The target is a galectin from tephritid fruit flies: MSTTKFIAILPQPTQSGDKIQIRGQISNNAKEFSINFANEVNEDPQSIAYHFKWDIANEMLIEDYMEDNEWINSKETPFDAFDGQEFALEFAFLDDGIYVYLAREDGRNLITHFQPVSDFQLIESVQVWGDVEKITLLSFSYK

The starting binder is an antibody Fv, with heavy-chain and light-chain variable domains: VH: EVTLKESGPALVKPTQTLTLTCTFSGFTQDVRAASFGWIRQPPGKALEWLANIKRETGISYNPSLKNRLTISKDTSKNQVVLTMTNMDPVDTATYYCARLEAGGYDVWGQGTMVTVSS VL: DIQMTQSPSSLSASVGDRVTITCLASEDIDGFLAWYQQKPGKAPKLLIYAADNLESGVPSRFSGSGSGTDYTLTISSLQPEDFATYYCQQSYSSPYTFGGGTKVEIK

Backbone model:
């Protein structure tokens, strides 16, 4: 399921030390949602630097990237951490890749680390797809 | 299981160029996305970071070594190569290659001792 | 360059003791810090990455904590096999500097 819910255009190219935080609420009976760092701004991108999918129904984290409209190398990891109807995610960009955290009131917990093949300075939009009812926070923090 | 092994000369003379090869194996994912680094340790001293190569071309070097270092990755040969020019006795150390994952070097080679002496 | 200052430089402790090693960064490194254990004649072994994440296969008596500039490695109950030198390293900004090391000796 790949219904686009939200698209945000990045204010400037992403550099090492930058962070993007996304918080929201999933839909009732949600099955999955994804956060997509696309190298384009349109809702049907053919180039995606990082696809982060939380498959709630199957308790899986699915990560991939897209080149020339093809998904290249899916990585699936068991992931049973969803609690309630809210999510709070932080994506930290460093020289060795993208660190993904569950944000908490007084800290954060690392979920995964992804080493993109493409340069993350090429990312033009962050897109939320799937069973998300609303986005409650989107924050861009620059080093 | 990912493994790394350093190879190169145990003894070099001052002013010579050192070339070290790290051979890696056991990767189950795209090795083009794999990241590696070189770290050295003089006898009885602390660890010193030398260089990283991220993905195919994301390269960083320790600036204290002023263009003496070159790192490259050849995925067809499963190798990472470090070249260090103008060797000096103070460069005597054990040299390690290591895989970089999530901000940590999670797999290390056994290390190779390089002595710089006339 | 970000300087990493470890303390103490050495310590002696008994089996069963709680041991705490501190690493101070000269500027905020946002939790991008790793801890390594090194035994004589061996390569370093990763214990903790991203400040507080335990590497697979590392005993649960090891834990990391801290934020900003101040980071701590804790061994909750020291074992005979924990005799080693411990290093921190920041992975926030190049050059990716190590601390000077902390040698742990068992009485």
């Amino acid at each position: 399921m790949s219904t686009t819910k939200f698209i945000a255009i990045l204010p400037q190219p992403t550099q090492s030390g930058d962070k993007i935080q996304i918080r929201g609420q999933i839909s009732n009976n949600a099955k999955e949602f994804s956060i997509n760092f696309a190298n384009e701004v349109n809702e049907d991108p053919q180039s995606i630097a990082y696809h982060f999918k939380w498959d709630i129904a199957n308790e899986m984290l699915i990560e991939d990237y897209m080149e020339d409209n093809e998904w290249i190398n899916s990585k699936e990891t068991p992931f049973d951490a969803f609690d309630g109807q809210e999510f709070a995610l932080e994506f930290a960009f460093l020289d060795d890749g993208i660190y993904v955290y569950l944000a908490r009131e007084d800290g954060r917990n690392l979920i995964t680390h992804f080493q993109p093949v493409s340069d993350f300075q090429l990312i033009e939009s962050v897109q939320v797809w799937g069973d998300v009812e609303k986005i409650t926070l989107l924050s861009f923090s620059y080093k | 299981e990912v493994t790394l092994k350093e190879s190169g000369p145990a003894l070099v003379k001052p002013t010579q160029t050192l070339t070290l090869t790290c051979t890696f194996s056991g990767f189950t994912q795209d090795v083009r996305a794999a990241s590696f680094g070189w770290i050295r340790q003089p006898p009885g001293k602390a660890l010193e970071w030398l260089a990283n190569i991220k993905r195919e071309t994301g390269i960083s070097y320790n600036p204290s070594l002023k263009n003496r270092l070159t790192i490259s990755k050849d995925t067809s040969k499963n190798q990472v190569v470090l070249t260090m020019t103008n060797m000096d006795p103070v460069d005597t150390a054990t040299y390690y290659c290591a895989r970089l994952e999530a901000g940590g070097y999670d797999v290390w080679g056994q290390g190779t001792m390089v002595t710089v002496s006339s | 360059d970000i300087q990493m200052t470890q303390s103490p430089s050495s310590l002696s402790a008994s089996v069963g003791d709680r041991v705490t090693i501190t690493c101070l960064a000269s500027e905020d490194i946002d939790g991008f810090l790793a801890w390594y254990q090194q035994k004589p004649g061996k390569a370093p072994k990763l214990l903790i990455y991203a400040a507080d994440n335990l590497e697979s296969g590392v005993p649960s008596r090891f834990s990391g904590s801290g934020s900003g500039t101040d980071y701590t490695l804790t061994i909750s109950s020291l074992q005979p096999e924990d005799f080693a030198t411990y290093y921190c390293q920041q992975s926030y900004s190049s050059p990716y500097t190590f601390g000077g090391g902390t040698k742990v000796e068992i009485k």

The site spans strands carrying L94, Y99, L110, H113 and the basic pair K19 and R108, plus loops carrying D95, D96 and Q115 through D119. Numbering is sequential along each chain, and residues without a chain label belong to the target. All structures and shifts in binding here are computed predictions, with no measurement to confirm them.

Each candidate is compared with the baseline, the best design so far. The first makes the light-chain change F32R, replacing a CDR-L1 ring that rests against L94 and Y99. It is inferior by the score. No reliable pose emerges, but a charged, flexible arginine is probably a poor substitute on that largely nonpolar patch.

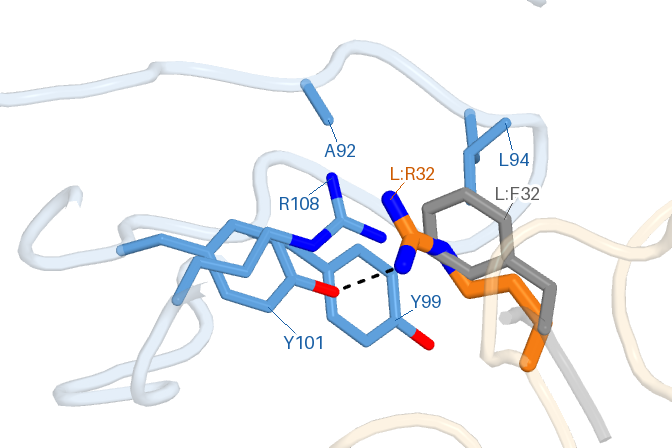
Light-chain F32R is shown with the old side chain gray, the new one orange, and target residues including L94 and Y99 blue. The close-ups each come from a single predicted structure, whose polar contacts are dashed; the text goes by what most predictions agree on, which may be fewer bonds.

Heavy-chain E101Y replaces a CDR-H3 glutamate that hydrogen-bonds to Q115. The change is computed to be unfavorable. The antibody cannot be placed with confidence, so a poor fit for the larger ring is only a guess.

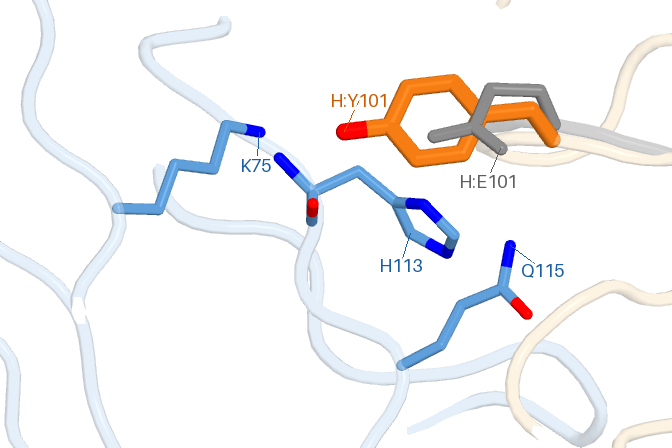
Heavy-chain E101Y is overlaid on the baseline pose near K75, H113 and Q115.

Light-chain Y49W enlarges a framework aromatic that lies against L110. By the score, this candidate is inferior. Its binding geometry is uncertain, though tryptophan may be the wrong shape for the space tyrosine fills.

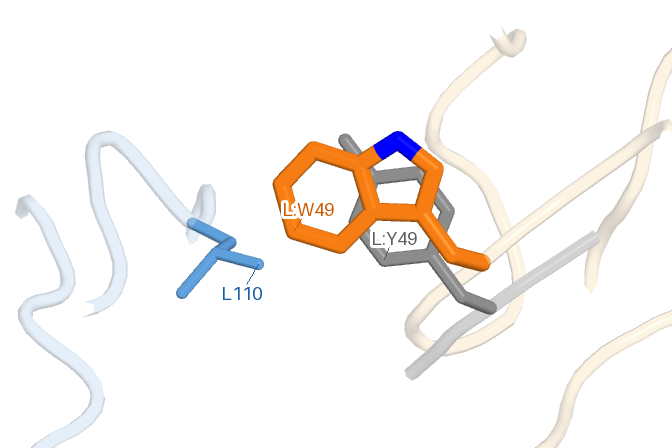
Light-chain Y49W appears beside L110.

Light-chain D30Y swaps out a CDR-L1 aspartate that forms salt bridges with K19 and R108, plus a backbone hydrogen bond to R108. The computed effect is unfavorable. There is no dependable structure to inspect, but a neutral tyrosine cannot preserve the charge pairing, which likely contributes.

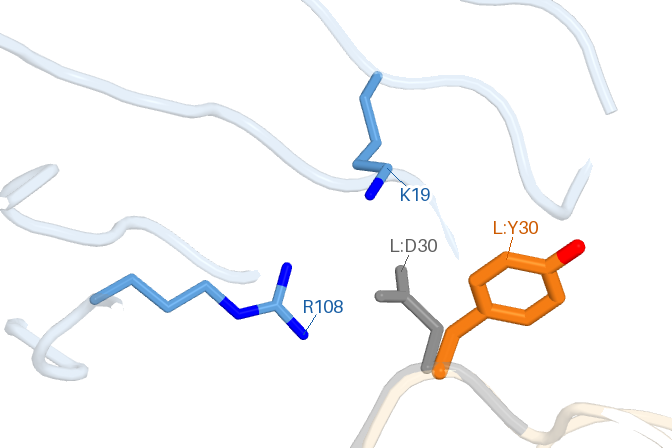
Light-chain D30Y is laid onto the baseline pose with K19 and R108.

Heavy-chain S35G removes a CDR-H1 side chain that hydrogen-bonds to Q115. This candidate is far superior by the score and becomes the baseline. Glycine only grazes Q115, and heavy-chain E101 also loses its bond to that residue, while heavy-chain R55 gains one to the V117 backbone. Extra room or flexibility may let the loops settle better, outweighing the lost bonds.

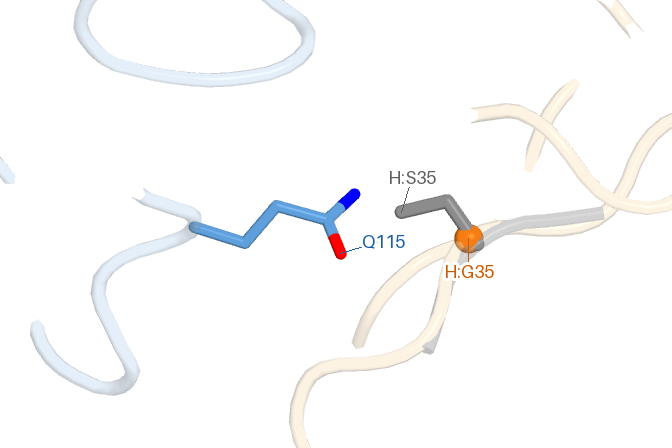
Heavy-chain S35G is shown next to Q115.

On this baseline, heavy-chain E101Y replaces a glutamate that now only brushes H113 and Q115. It is computed to be strongly unfavorable. The tyrosine hydrogen-bonds to K75, so the contacts alone do not explain the drop. Added bulk or lost negative charge could be the cost in both backgrounds.

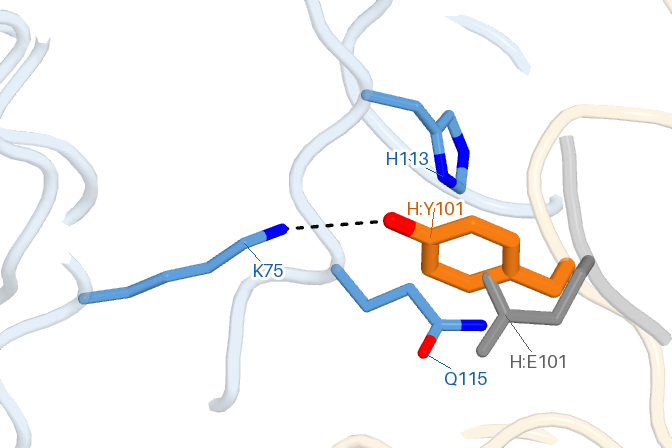
Heavy-chain E101Y is drawn with K75, H113 and Q115.

Heavy-chain G35R puts a long, positive side chain where glycine makes glancing contact with Q115. The result is far inferior by the score. Arginine hydrogen-bonds to the D95 backbone and presses against D96 and Q115, but these contacts may not repay the cost of accommodating its size and charge in this background.

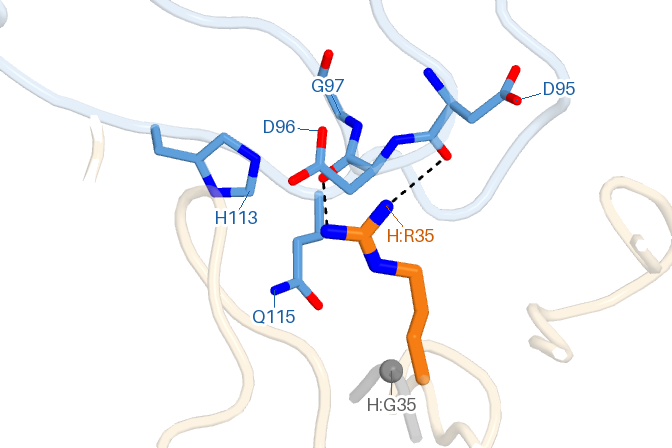
Heavy-chain G35R appears among target residues including D95, D96 and Q115.

Light-chain S91A removes a hydroxyl from a CDR-L3 residue at the fringe of L94 and Y99. The change is computed to be about neutral, and the baseline keeps serine. Alanine still skims L94, and heavy-chain K54 picks up contact with Q115. The hydroxyl seems to contribute little.

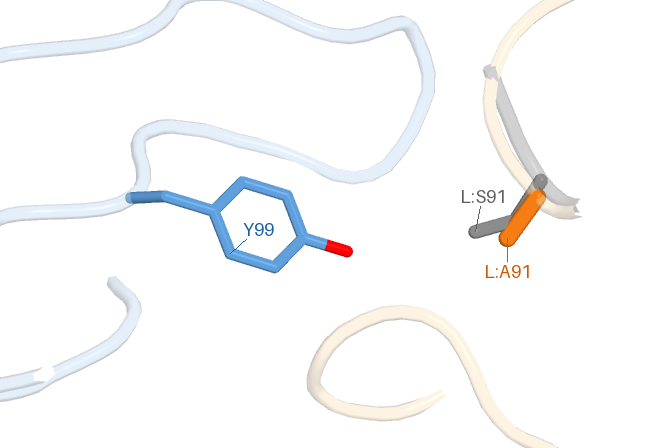
Light-chain S91A is shown near Y99.

Heavy-chain G103K adds a side chain to a CDR-H3 glycine whose backbone hydrogen-bonds to D96 and Y99. By the score it is far inferior. The model finds no convincing pose, possibly because lysine cannot fit where the backbone approaches the target so closely.

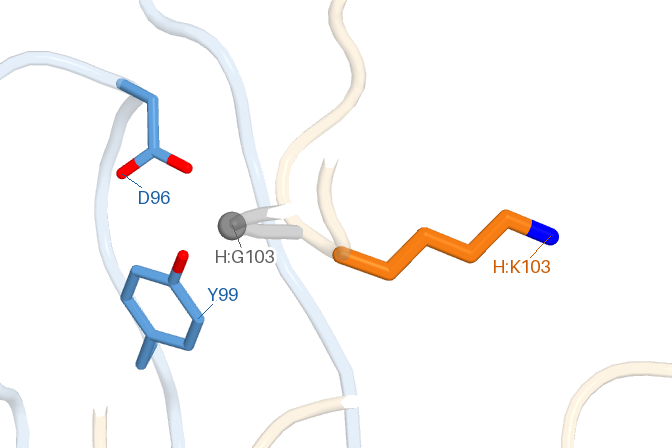
Heavy-chain G103K is superimposed on the baseline pose beside D96 and Y99.

Heavy-chain G103S places a smaller residue at the same contact with D96 and Y99. The computed effect is strongly unfavorable. The backbone bonds survive, and serine adds contact with Y99, so nothing obvious is lost. Even a small side chain may crowd the spot or strain a backbone shape that suits glycine.

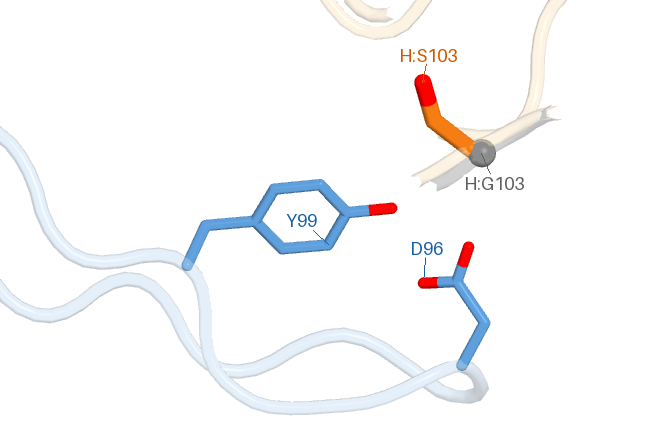
Heavy-chain G103S is drawn with D96 and Y99.

Heavy-chain R55D reverses the charge of a CDR-H2 residue that leans on V117 and hydrogen-bonds to its backbone. The change is computed to be favorable and joins heavy-chain S35G in the baseline. Aspartate scarcely reaches V117, so direct contacts do not account for the gain. It may relieve a buildup of positive charge beside heavy-chain K54.

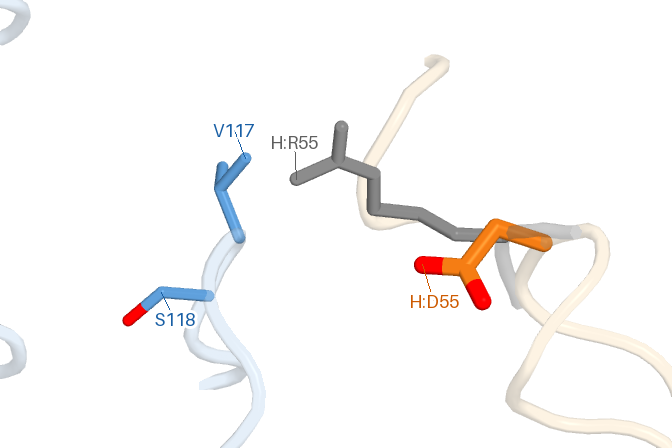
Heavy-chain R55D appears alongside V117 and S118.

Next door, heavy-chain K54Y replaces a lysine that hydrogen-bonds to the P116 backbone. This candidate is far inferior by the score. Tyrosine settles against D96 and Q115, while heavy-chain D30 and R32 lose hydrogen bonds to Y65 and heavy-chain A33 loses contact with Q115. The ring appears to make its contacts at the expense of CDR-H1.

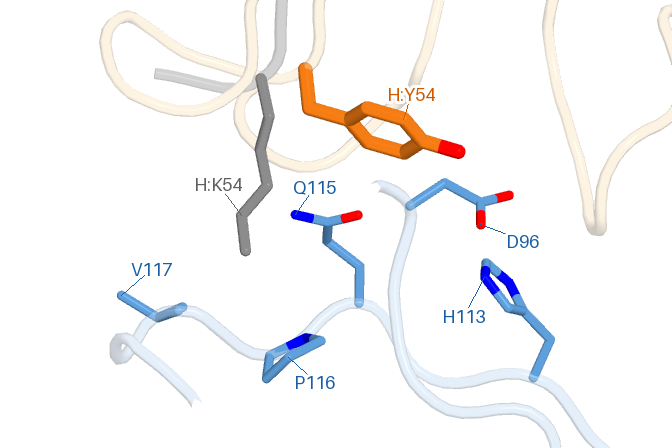
Heavy-chain K54Y is shown with target residues including D96, Q115 and P116.

Heavy-chain G35R, now alongside heavy-chain D55, again replaces the glycine that lightly touches Q115. It is superior by the score and is carried forward. Arginine lies against D96 and Q115 and hydrogen-bonds to the backbones of both D95 and P116. Heavy-chain K54 moves its backbone bond from P116 to V117, and heavy-chain D30 gains contact with V117, although heavy-chain R32 loses its bond to Y65.

Only heavy-chain R55D separates this candidate from the earlier one with the same arginine. Plausibly, that change makes another positive charge tolerable, or lets the arginine bridge the two target loops.

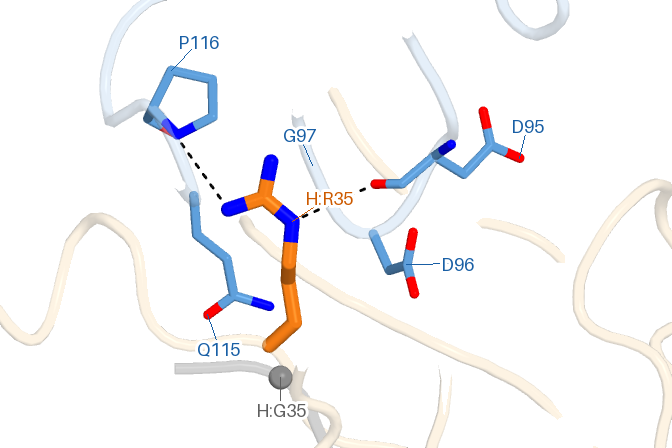
Heavy-chain G35R is drawn amid D95, D96, G97, Q115 and P116.

In this setting, heavy-chain K54Y removes a lysine that rests on V117 and bonds to its backbone. The change is computed to be unfavorable. The pose shifts, with tyrosine against Q115 and heavy-chain R35 gaining a salt bridge to D96. However, heavy-chain D30 lets go of Y65 and V117, and heavy-chain R32 loses a salt bridge to E67. Disruption of CDR-H1 is again a likely cost.

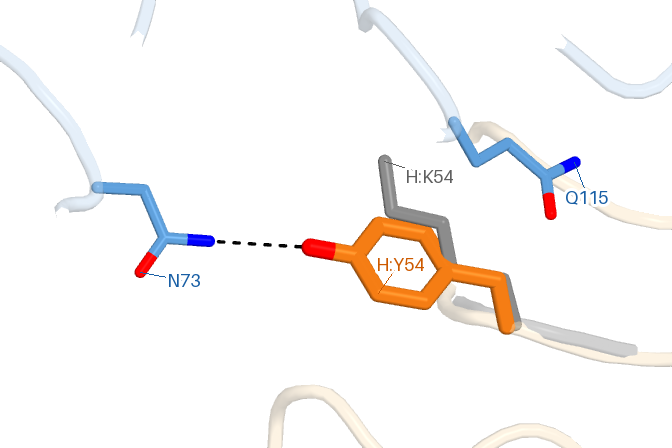
Heavy-chain K54Y is shown near N73 and Q115, with the old binder laid onto the new pose.

Heavy-chain G103Y puts an aromatic ring on the glycine whose backbone bonds to D96 and Y99. By the score, the candidate is far inferior. No trustworthy pose results, but the outcome fits the inference from lysine and serine that this position has little tolerance for a side chain.

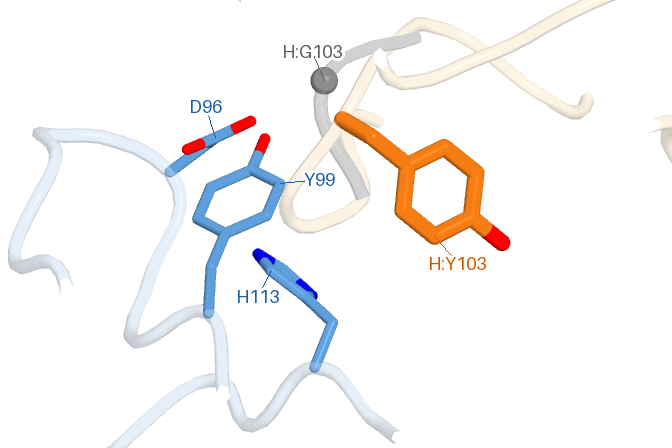
Heavy-chain G103Y is overlaid on the baseline pose with D96, Y99 and H113.

The best design of the series carries heavy-chain S35R and R55D relative to the start, and is far superior to it by the score: VH: EVTLKESGPALVKPTQTLTLTCTFSGFTQDVRAARFGWIRQPPGKALEWLANIKDETGISYNPSLKNRLTISKDTSKNQVVLTMTNMDPVDTATYYCARLEAGGYDVWGQGTMVTVSS VL: DIQMTQSPSSLSASVGDRVTITCLASEDIDGFLAWYQQKPGKAPKLLIYAADNLESGVPSRFSGSGSGTDYTLTISSLQPEDFATYYCQQSYSSPYTFGGGTKVEIK

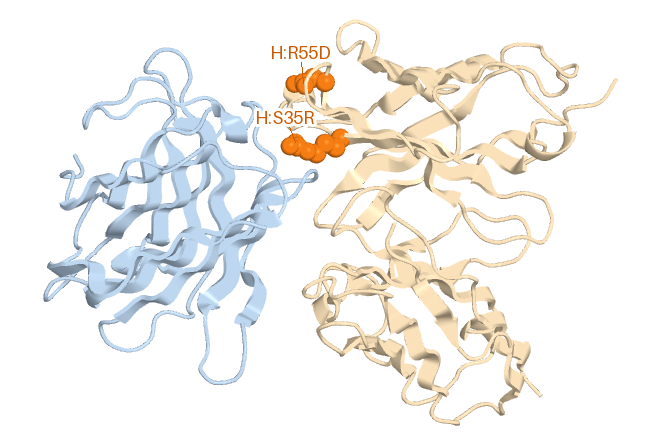
The whole final complex shows the target in pale blue, the binder in pale orange, and side chains that differ from the start as orange spheres.

For this galectin, the predictions favor a close approach by CDR-H3, with heavy-chain G103 offering its backbone to D96 and Y99, and heavy-chain L100 and A102 resting on D96 and H113, respectively. They favor an acid at light-chain 30 facing K19 and R108, phenylalanine at light-chain 32 over L94 and Y99, and tyrosine over tryptophan at light-chain 49 beside L110.

In the confidently modelled final interface, heavy-chain R35 links the D95 and P116 backbones, heavy-chain K54 holds V117, and heavy-chain D30 and R32 reach Y65 and E67. The preference at heavy-chain 35 depends on context: glycine when heavy-chain 55 is arginine, and arginine when it is aspartate. The predictions disfavor arginine at both positions together, tyrosine at heavy-chain 54 or 101, and every side chain tried at heavy-chain 103, even where the substitution adds a contact.